User: The target is a bacterial DUF4019 domain-containing protein.

Target sequence: MNEHDGQVDEARAAAEAWLAWVDRGDAHEAWRRASELFRRMVSEEKWRESLERAQLPVGRAVSRTFRSGTYTTELPGAPDGEYVVLEYATTFERKRNGVETVTMQREADGEWRLSGYYIR

Starting nanobody, numbered sequentially along the chain: QVQLVESGGGSVQAGGSLRLSCAASGVTSSIYVMGWFRQAPGKQREFVAAINLGMFATYYADSVKGRFTITRDNAKNTMYLQMDSLKPEDTAVYYCNAKSLIRSGKFEEYWGQGTQVTVSS

Structure prediction before any mutation:
């Protein structure tokens, strides 16, 4: 049992709740529910543009399998804090071997919120 | 293991443009940050630009802001550095760099072999 399995499990649950907004195409709610850090660094307008650009070539997510969660207090380009980087193997409509990387940040209220999302 | 291969270096006159490419292969799913560093003869290696894949963030050294643009093509696992308005001071070997997150929560760093950029006056 890894030292941080509890934090990883909590962050994973929050990430999957967040991904549901992305899956239904609600970019506004996905942005609004992100961390303060993310909202400060990425405007809602830039978020919508970037998400659309990332999704266009691959289509909608069809299925998603959790692969890993890694707890870290050091994240390049971010303030000190608690982070979990989650990776999913995701089949998209036009890409069978997709990977979603979801970065969750524990905010001062104890809740895990989205601080990064990347499709590769 | 991640392997990084740079290309696109060469010679150009001042004011010209070049586009560098860095192709990543191996265990690329763990790469969190990719970037460019450069080293001129007799100088220390210096940061040029980086892209954080997880946080939608790009970073530039002050000396290249407004002239260089870093981008990534996810389909090709390739990072690009567009270099415009080149100056003789940009002459250097340019190195691709990647940081991968490992299970301990630490980052492991990888370097390419470098590509020469020469800007003549």
């Amino acid at each position: 049992m890894n030292e941080h399995d509890g934090q990883v499990d909590e962050a994973r649950a929050a990430a999957e709740a967040w991904l549901a907004w992305v899956d239904r195409g609600d970019a506004h709610e996905a942005w609004r529910r992100a961390s303060e850090l993310f909202r400060r660094m990425v405007s809602e307008e830039k978020w919508r543009e970037s998400l659309e650009r990332a999704q266009l070539p691959v289509g909608r997510a069809v299925s998603r399998t959790f692969r890993s969660g890694t707890y870290t207090t050091e994240l390049p380009g971010a303030p000190d804090g608690e982070y979990v980087v989650l990776e999913y193997a995701t089949t998209f409509e036009r890409k069978r071997n997709g990977v979603e990387t979801v970065t969750m940040q524990r905010e001062a209220d104890g809740e895990w919120r989205l601080s990064g999302y990347y499709i590769r | 293991q991640v392997q990084l291969v740079e290309s696109g270096g060469g010679s150009v006159q001042a004011g010209g443009s070049l586009r560098l490419s860095c192709a990543a292969s191996g265990v690329t799913s763990s790469i969190y940050v990719m970037g460019w560093f450069r080293q001129a003869p007799g100088k220390q290696r210096e940061f040029v630009a980086a892209i954080n894949l997880g946080m939608f963030a790009t970073y530039y050294a002050d000396s290249v802001k407004g002239r260089f643009t870093i981008t990534r093509d996810n389909a090709k696992n390739t990072m690009y550095l567009q270099m415009d308005s080149l100056k003789p001071e940009d002459t250097a070997v340019y190195y691709c760099n990647a940081k991968s997150l490992i299970r301990s929560g630490k980052f492991e760093e990888y370097w390419g072999q470098g590509t020469q950029v020469t800007v003549s006056s």

Expert: All structures and effects described here come from a prediction model, and real binding may differ.

User: What does Y32S/L53I do to the nanobody in the first trial?

Expert: It is strongly disfavored by the calculation, which finds no reliable pose. In the starting design, Y32 in CDR1 rests against target L75 and V85 and hydrogen-bonds to T103, while L53 in CDR2 leans on target Y118. Serine is probably too short to do the ring's job, but the two changes are not separated. The starting design remains the reference.

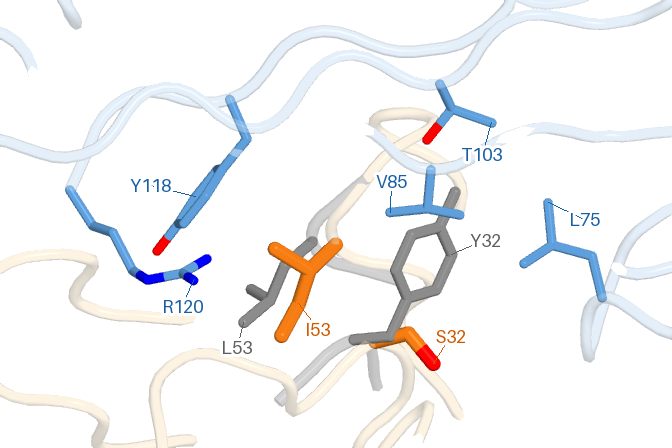
Y32S/L53I near target L75, V85, T103 and Y118, with old side chains gray, new ones orange and target residues blue. Only one of the repeated predictions is pictured each time, with dashes for its possible hydrogen bonds; the description keeps to bonds found in a majority of the models.

User: What about L101R in CDR3?

Expert: The modelled interaction gets much weaker, again without a dependable pose. The leucine sits on target strand residues T70 and V85, and a long, charged arginine is plausibly a poor match for that compact, largely nonpolar contact.

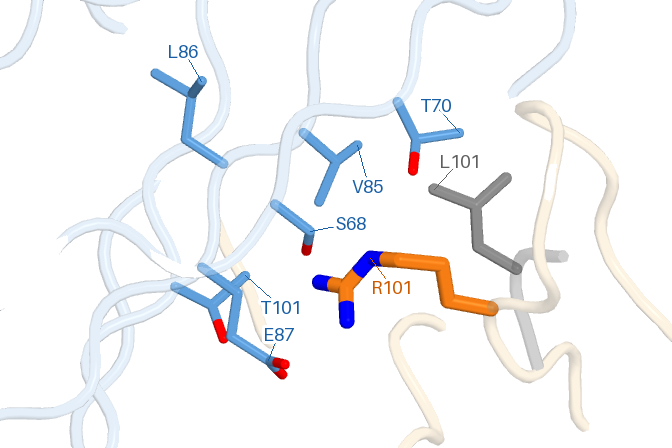
L101R near target T70, V85 and E87.

User: And L53M/L101S?

Expert: This pair is expected to reduce affinity sharply, and the binder cannot be placed with confidence. Serine offers little to replace leucine's packing on target T70 and V85, though methionine may also disturb the contact with target Y118.

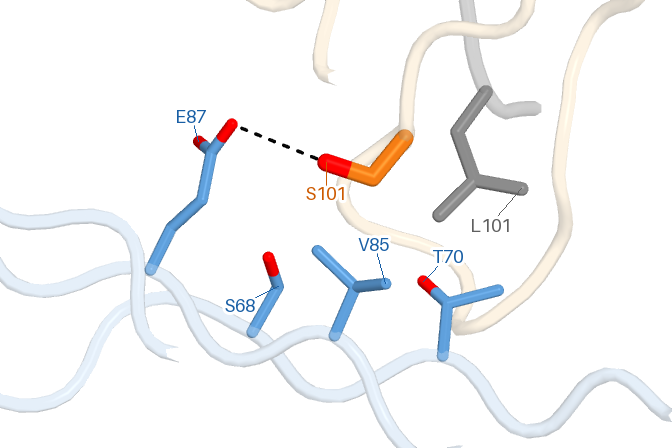
L101S near target T70 and V85.

User: How does F56M in CDR2 fare?

Expert: It is computed to be favorable and becomes the reference. The phenylalanine touched target F38, W47, S50 and Y117. Methionine keeps only the helical residues W47 and S50, and binder I31 loses its backbone hydrogen bond to target R120. A flexible hydrophobic chain may settle more easily against the helix, but the contacts alone do not explain the gain.

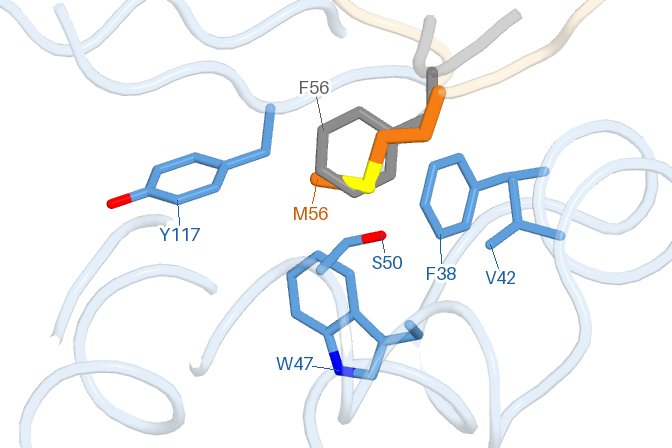
F56M among target F38, W47, S50 and Y117.

User: What happens with M55T/K99Y?

Expert: The calculation heavily disfavors it and yields no trustworthy pose. In the reference, M55 in CDR2 reaches target L37 and A78, and K99 in CDR3 lies against target P76. Threonine may lack the reach, or tyrosine may crowd the target loop.

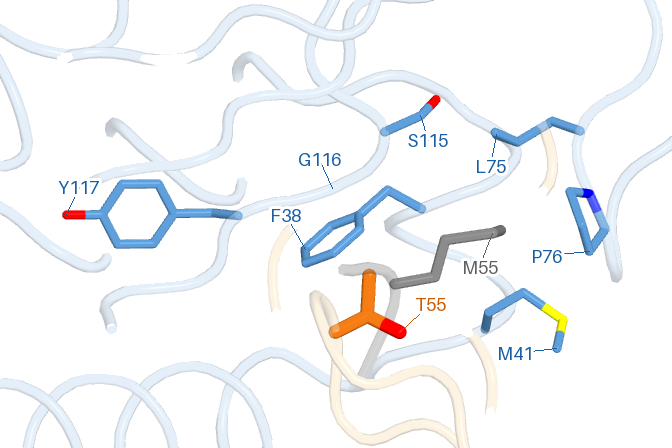
M55T laid onto the earlier design's pose, near target M41, L75 and S115.

User: Does L53V/G54H alter things?

Expert: Yes, the modelled interaction gets stronger, and both changes enter the reference. Valine still packs against target Y118. Histidine preserves glycine's backbone hydrogen bond with target Y117 and adds a ring that contacts target T101 and Y118. Nearby, binder M55 trades target L37 for L75 and S115, and binder M56 picks up target V42. The ring plausibly covers strand surface that glycine left bare, although neither change is tested alone.

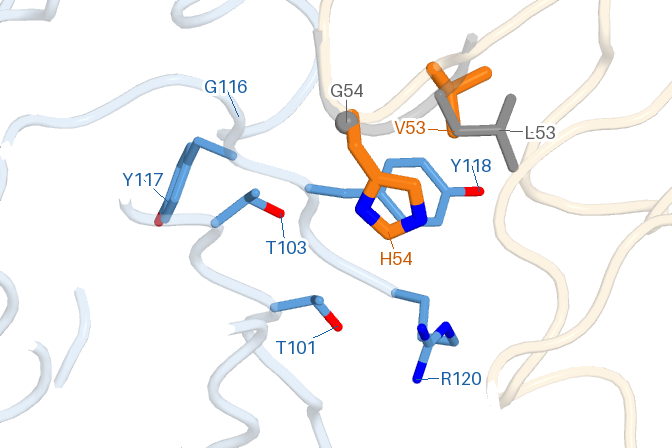
L53V/G54H beside target T101, Y117 and Y118.

User: What does the trial with L101F show?

Expert: It is computed to be highly unfavorable. Phenylalanine keeps leucine's contacts with target T70 and V85 and adds E87. However, binder Y32 loses its packing on target V85 and T103, and framework N74 loses its hydrogen bond to target Y118. The larger ring seems to gain its contact at the expense of other parts of the interface.

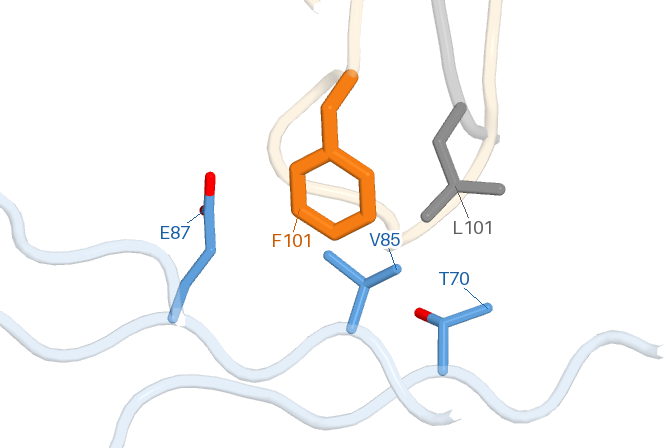
L101F against target T70, V85 and E87.

User: And H54I?

Expert: It is expected to reduce affinity. Isoleucine still touches target T101, adding V85 and a backbone hydrogen bond to T103, but gives up Y118 and the backbone pairing with Y117. Binder Y32 also moves from target L75 and T103 toward E87 and T101. The branched side chain may pull CDR2 out of its alignment with the target strand.

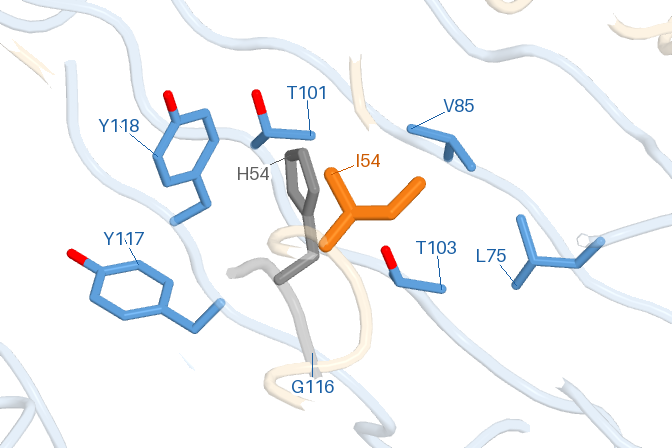
H54I near target V85, T101, T103, Y117 and Y118.

User: What about R103K in the binder's CDR3?

Expert: The modelled interaction is essentially unchanged, so the reference keeps arginine. Both side chains are positively charged, and each only grazes target T70.

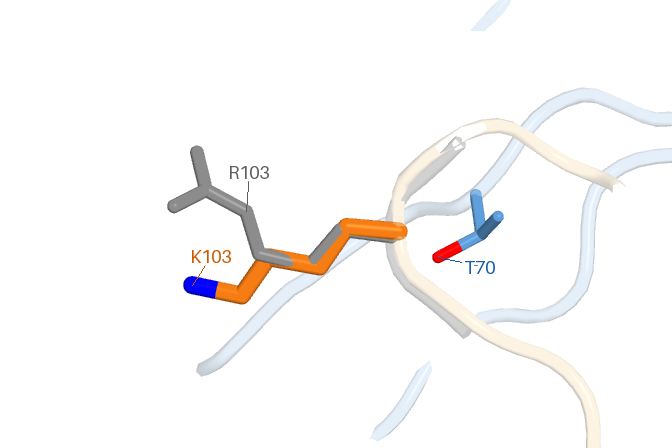
R103K near target T70.

User: How does Y32F come out?

Expert: It is expected to reduce affinity greatly. Phenylalanine still lies on target L75 and V85, but without the hydroxyl, both the hydrogen bond and the packing with T103 disappear. Binder V53 also leaves target Y118, and binder M55 shifts from target L75 to L37. Since only the hydroxyl is removed, its bond probably helps position the binder.

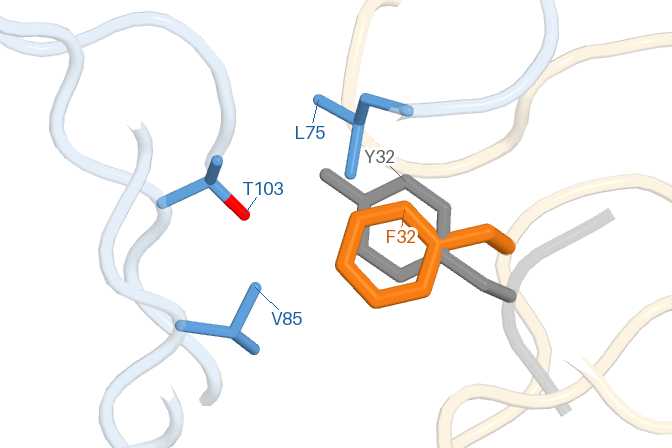
Y32F beside target L75, V85 and T103.

User: What is the effect of M56S/L101W?

Expert: The modelled interaction becomes far weaker. Serine barely reaches target V42, K46 and S50, whereas methionine packed against V42, W47 and S50. Tryptophan retains leucine's partners, target T70 and V85. As with L101F, though, binder Y32 stops packing on target T103 and binder N74 loses its bond to target Y118, a residue that binder V53 also leaves. Lost hydrophobic cover at 56 and excess bulk at 101 could both contribute.

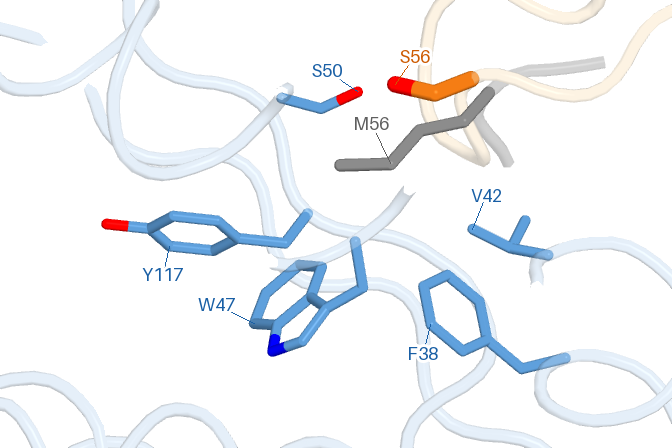
M56S near target V42, W47 and S50.

User: And S29G/F107W?

Expert: This pair is favored by the calculation and is carried forward as the reference. In CDR1, serine only brushed target E87 and R120, while glycine makes a backbone hydrogen bond to R120. In CDR3, tryptophan keeps phenylalanine's packing on target L75 and P76, extends it to E74 and hydrogen-bonds to the E74 backbone. An indole has an NH donor that phenylalanine lacks, which may suit this loop. Binder M55 regains target L37 but leaves A78 and S115, and binder Y32 packs less on target T103. Either change could account for the gain.

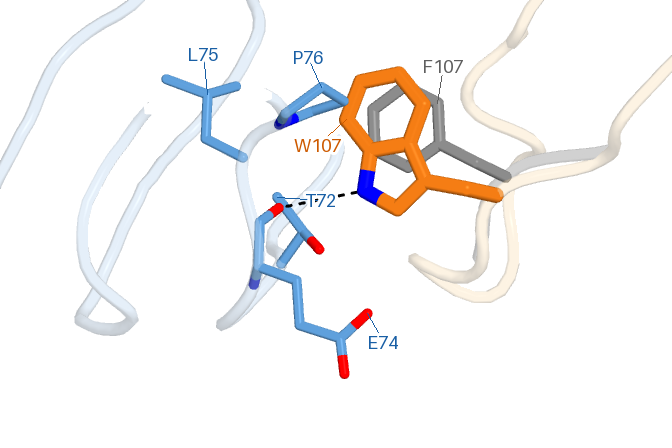
F107W against target E74, L75 and P76.

User: What does M55I/Y59K do in CDR2?

Expert: It is computed to be unfavorable. Methionine spanned target L37, M41 and L75, whereas the shorter isoleucine touches L75 and G77 and misses the helix. Tyrosine rested on target G77 and hydrogen-bonded to its backbone, but lysine finds no lasting partner. Binder Y32 also swaps its bond to target T103 for one to E87. These losses seem to outweigh a new bond from binder N52 to the target P76 backbone.

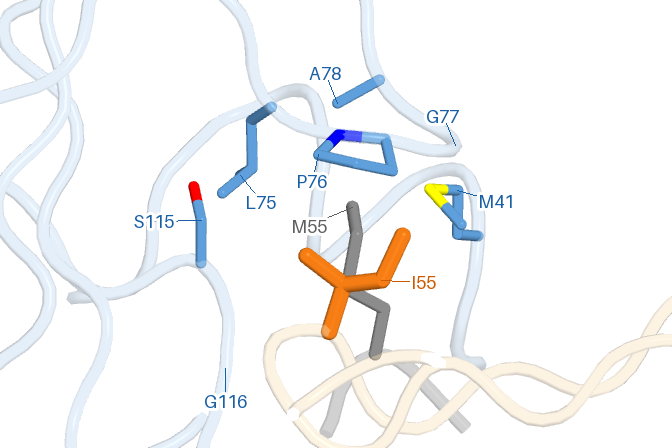
M55I near target M41, L75 and G77.

User: How about Y32F/G105H?

Expert: The calculation strongly disfavors it. Phenylalanine contacts target L75, V85 and T101 but again cannot bond to T103. In CDR3, glycine's backbone hydrogen bond to target T72 is lost, and histidine only skims T70. Binder G29 also loses its bond to target R120. Y32F alone already carried a large penalty, so the histidine's share is unclear.

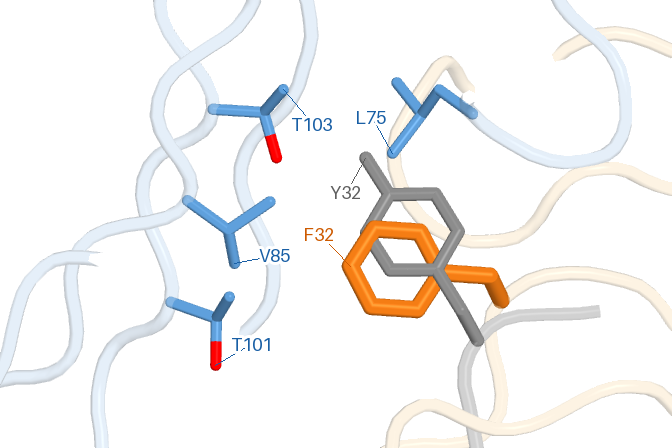
Y32F near target L75, V85, T101 and T103.

User: What does the trial with G29L give?

Expert: The modelled interaction gets weaker. Glycine's backbone hydrogen bond to target R120 disappears, and leucine makes no consistent contact in return. Serine made this bond in the starting design, so a small residue may be what lets CDR1 approach.

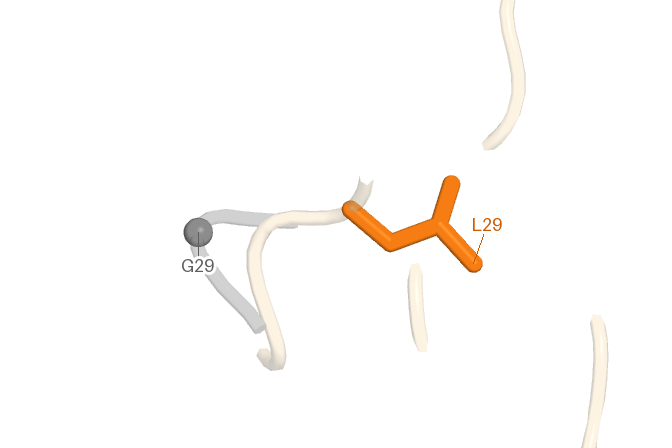
G29L, with the old binder laid onto the new pose and no target residue close enough to be drawn.

User: And Y32W/W107Y?

Expert: A large drop in affinity is expected. Tryptophan at 32 covers target L75, P76, V85 and T103 but lacks tyrosine's hydrogen bond to T103. Tyrosine at 107 holds only target P76, giving up L75 and both the packing and the bond with E74. Binder G29 also loses its bond to target R120. Both sites remain aromatic, which suggests that ring shape and donor placement matter, though the two effects cannot be separated.

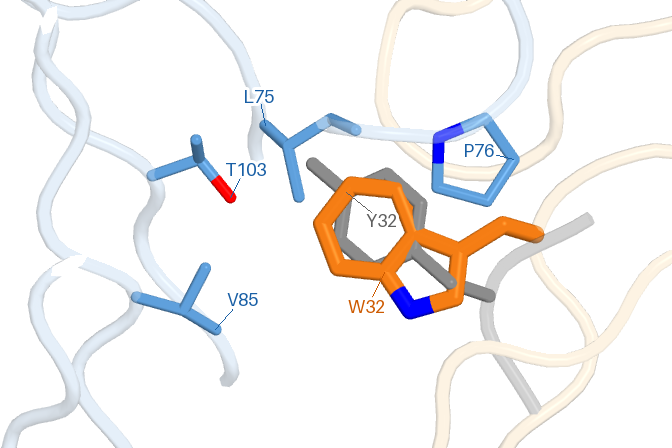
Y32W against target L75, P76, V85 and T103.

User: What about I102L in CDR3?

Expert: It is computed to be about neutral, and the reference stays as it is. Either isomer makes only glancing contact with target T70. Binder K99 gains packing on target P76 and binder W107 gains a hydrogen bond to target T72, with no evident benefit.

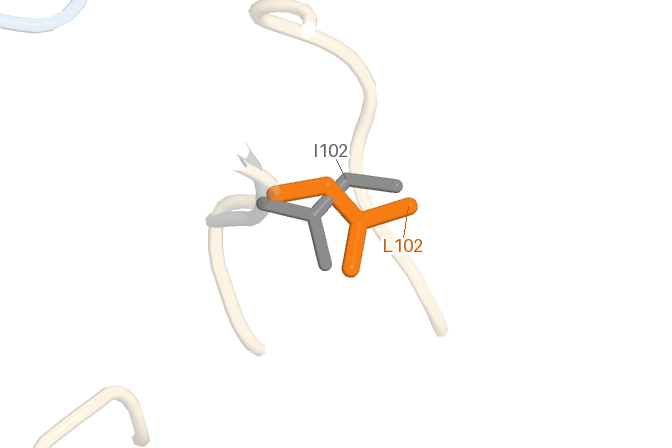
I102L, with no target residue close enough to be drawn.

User: Which design is best overall?

Expert: The one combining F56M, L53V/G54H and S29G/F107W. It is strongly favored over the start by the calculation, and its interface is predicted with confidence.

Final sequence: QVQLVESGGGSVQAGGSLRLSCAASGVTGSIYVMGWFRQAPGKQREFVAAINVHMMATYYADSVKGRFTITRDNAKNTMYLQMDSLKPEDTAVYYCNAKSLIRSGKWEEYWGQGTQVTVSS

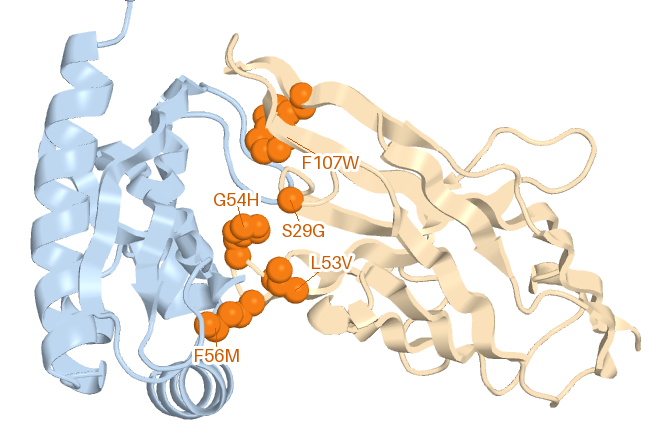
The whole final complex, with the target pale blue, the binder pale orange and side chains that differ from the start as orange spheres.

User: What does this target want from a binder?

Expert: On the target's strands, the predictions favor tyrosine at binder position 32, with its ring on target L75 and V85 and its hydroxyl bonded to T103. They favor leucine at binder 101, sized to fit target T70 and V85. They also favor valine and histidine at binder 53 and 54, which cover target Y118 and T101 while keeping the backbone pairing with Y117.

Toward the target's helices, flexible hydrophobic chains are preferred, with binder M55 reaching target L37 and M41, and binder M56 reaching target F38, V42, W47 and S50. Along the target loop from E74 to G77, the best design uses aromatics that can also donate hydrogen bonds, W107 and Y59. Its glycines at 29 and 105 make backbone bonds to target R120 and T72. Several of these preferences rest on paired changes and are less certain.

The predictions argue against removing the hydroxyl at binder 32, placing arginine or an aromatic ring at 101, and using isoleucine at 54 or leucine at 29. Shortening 55 or 56 also looks risky, though it is only tried alongside other changes. Conservative swaps at binder 102 and 103 make little computed difference.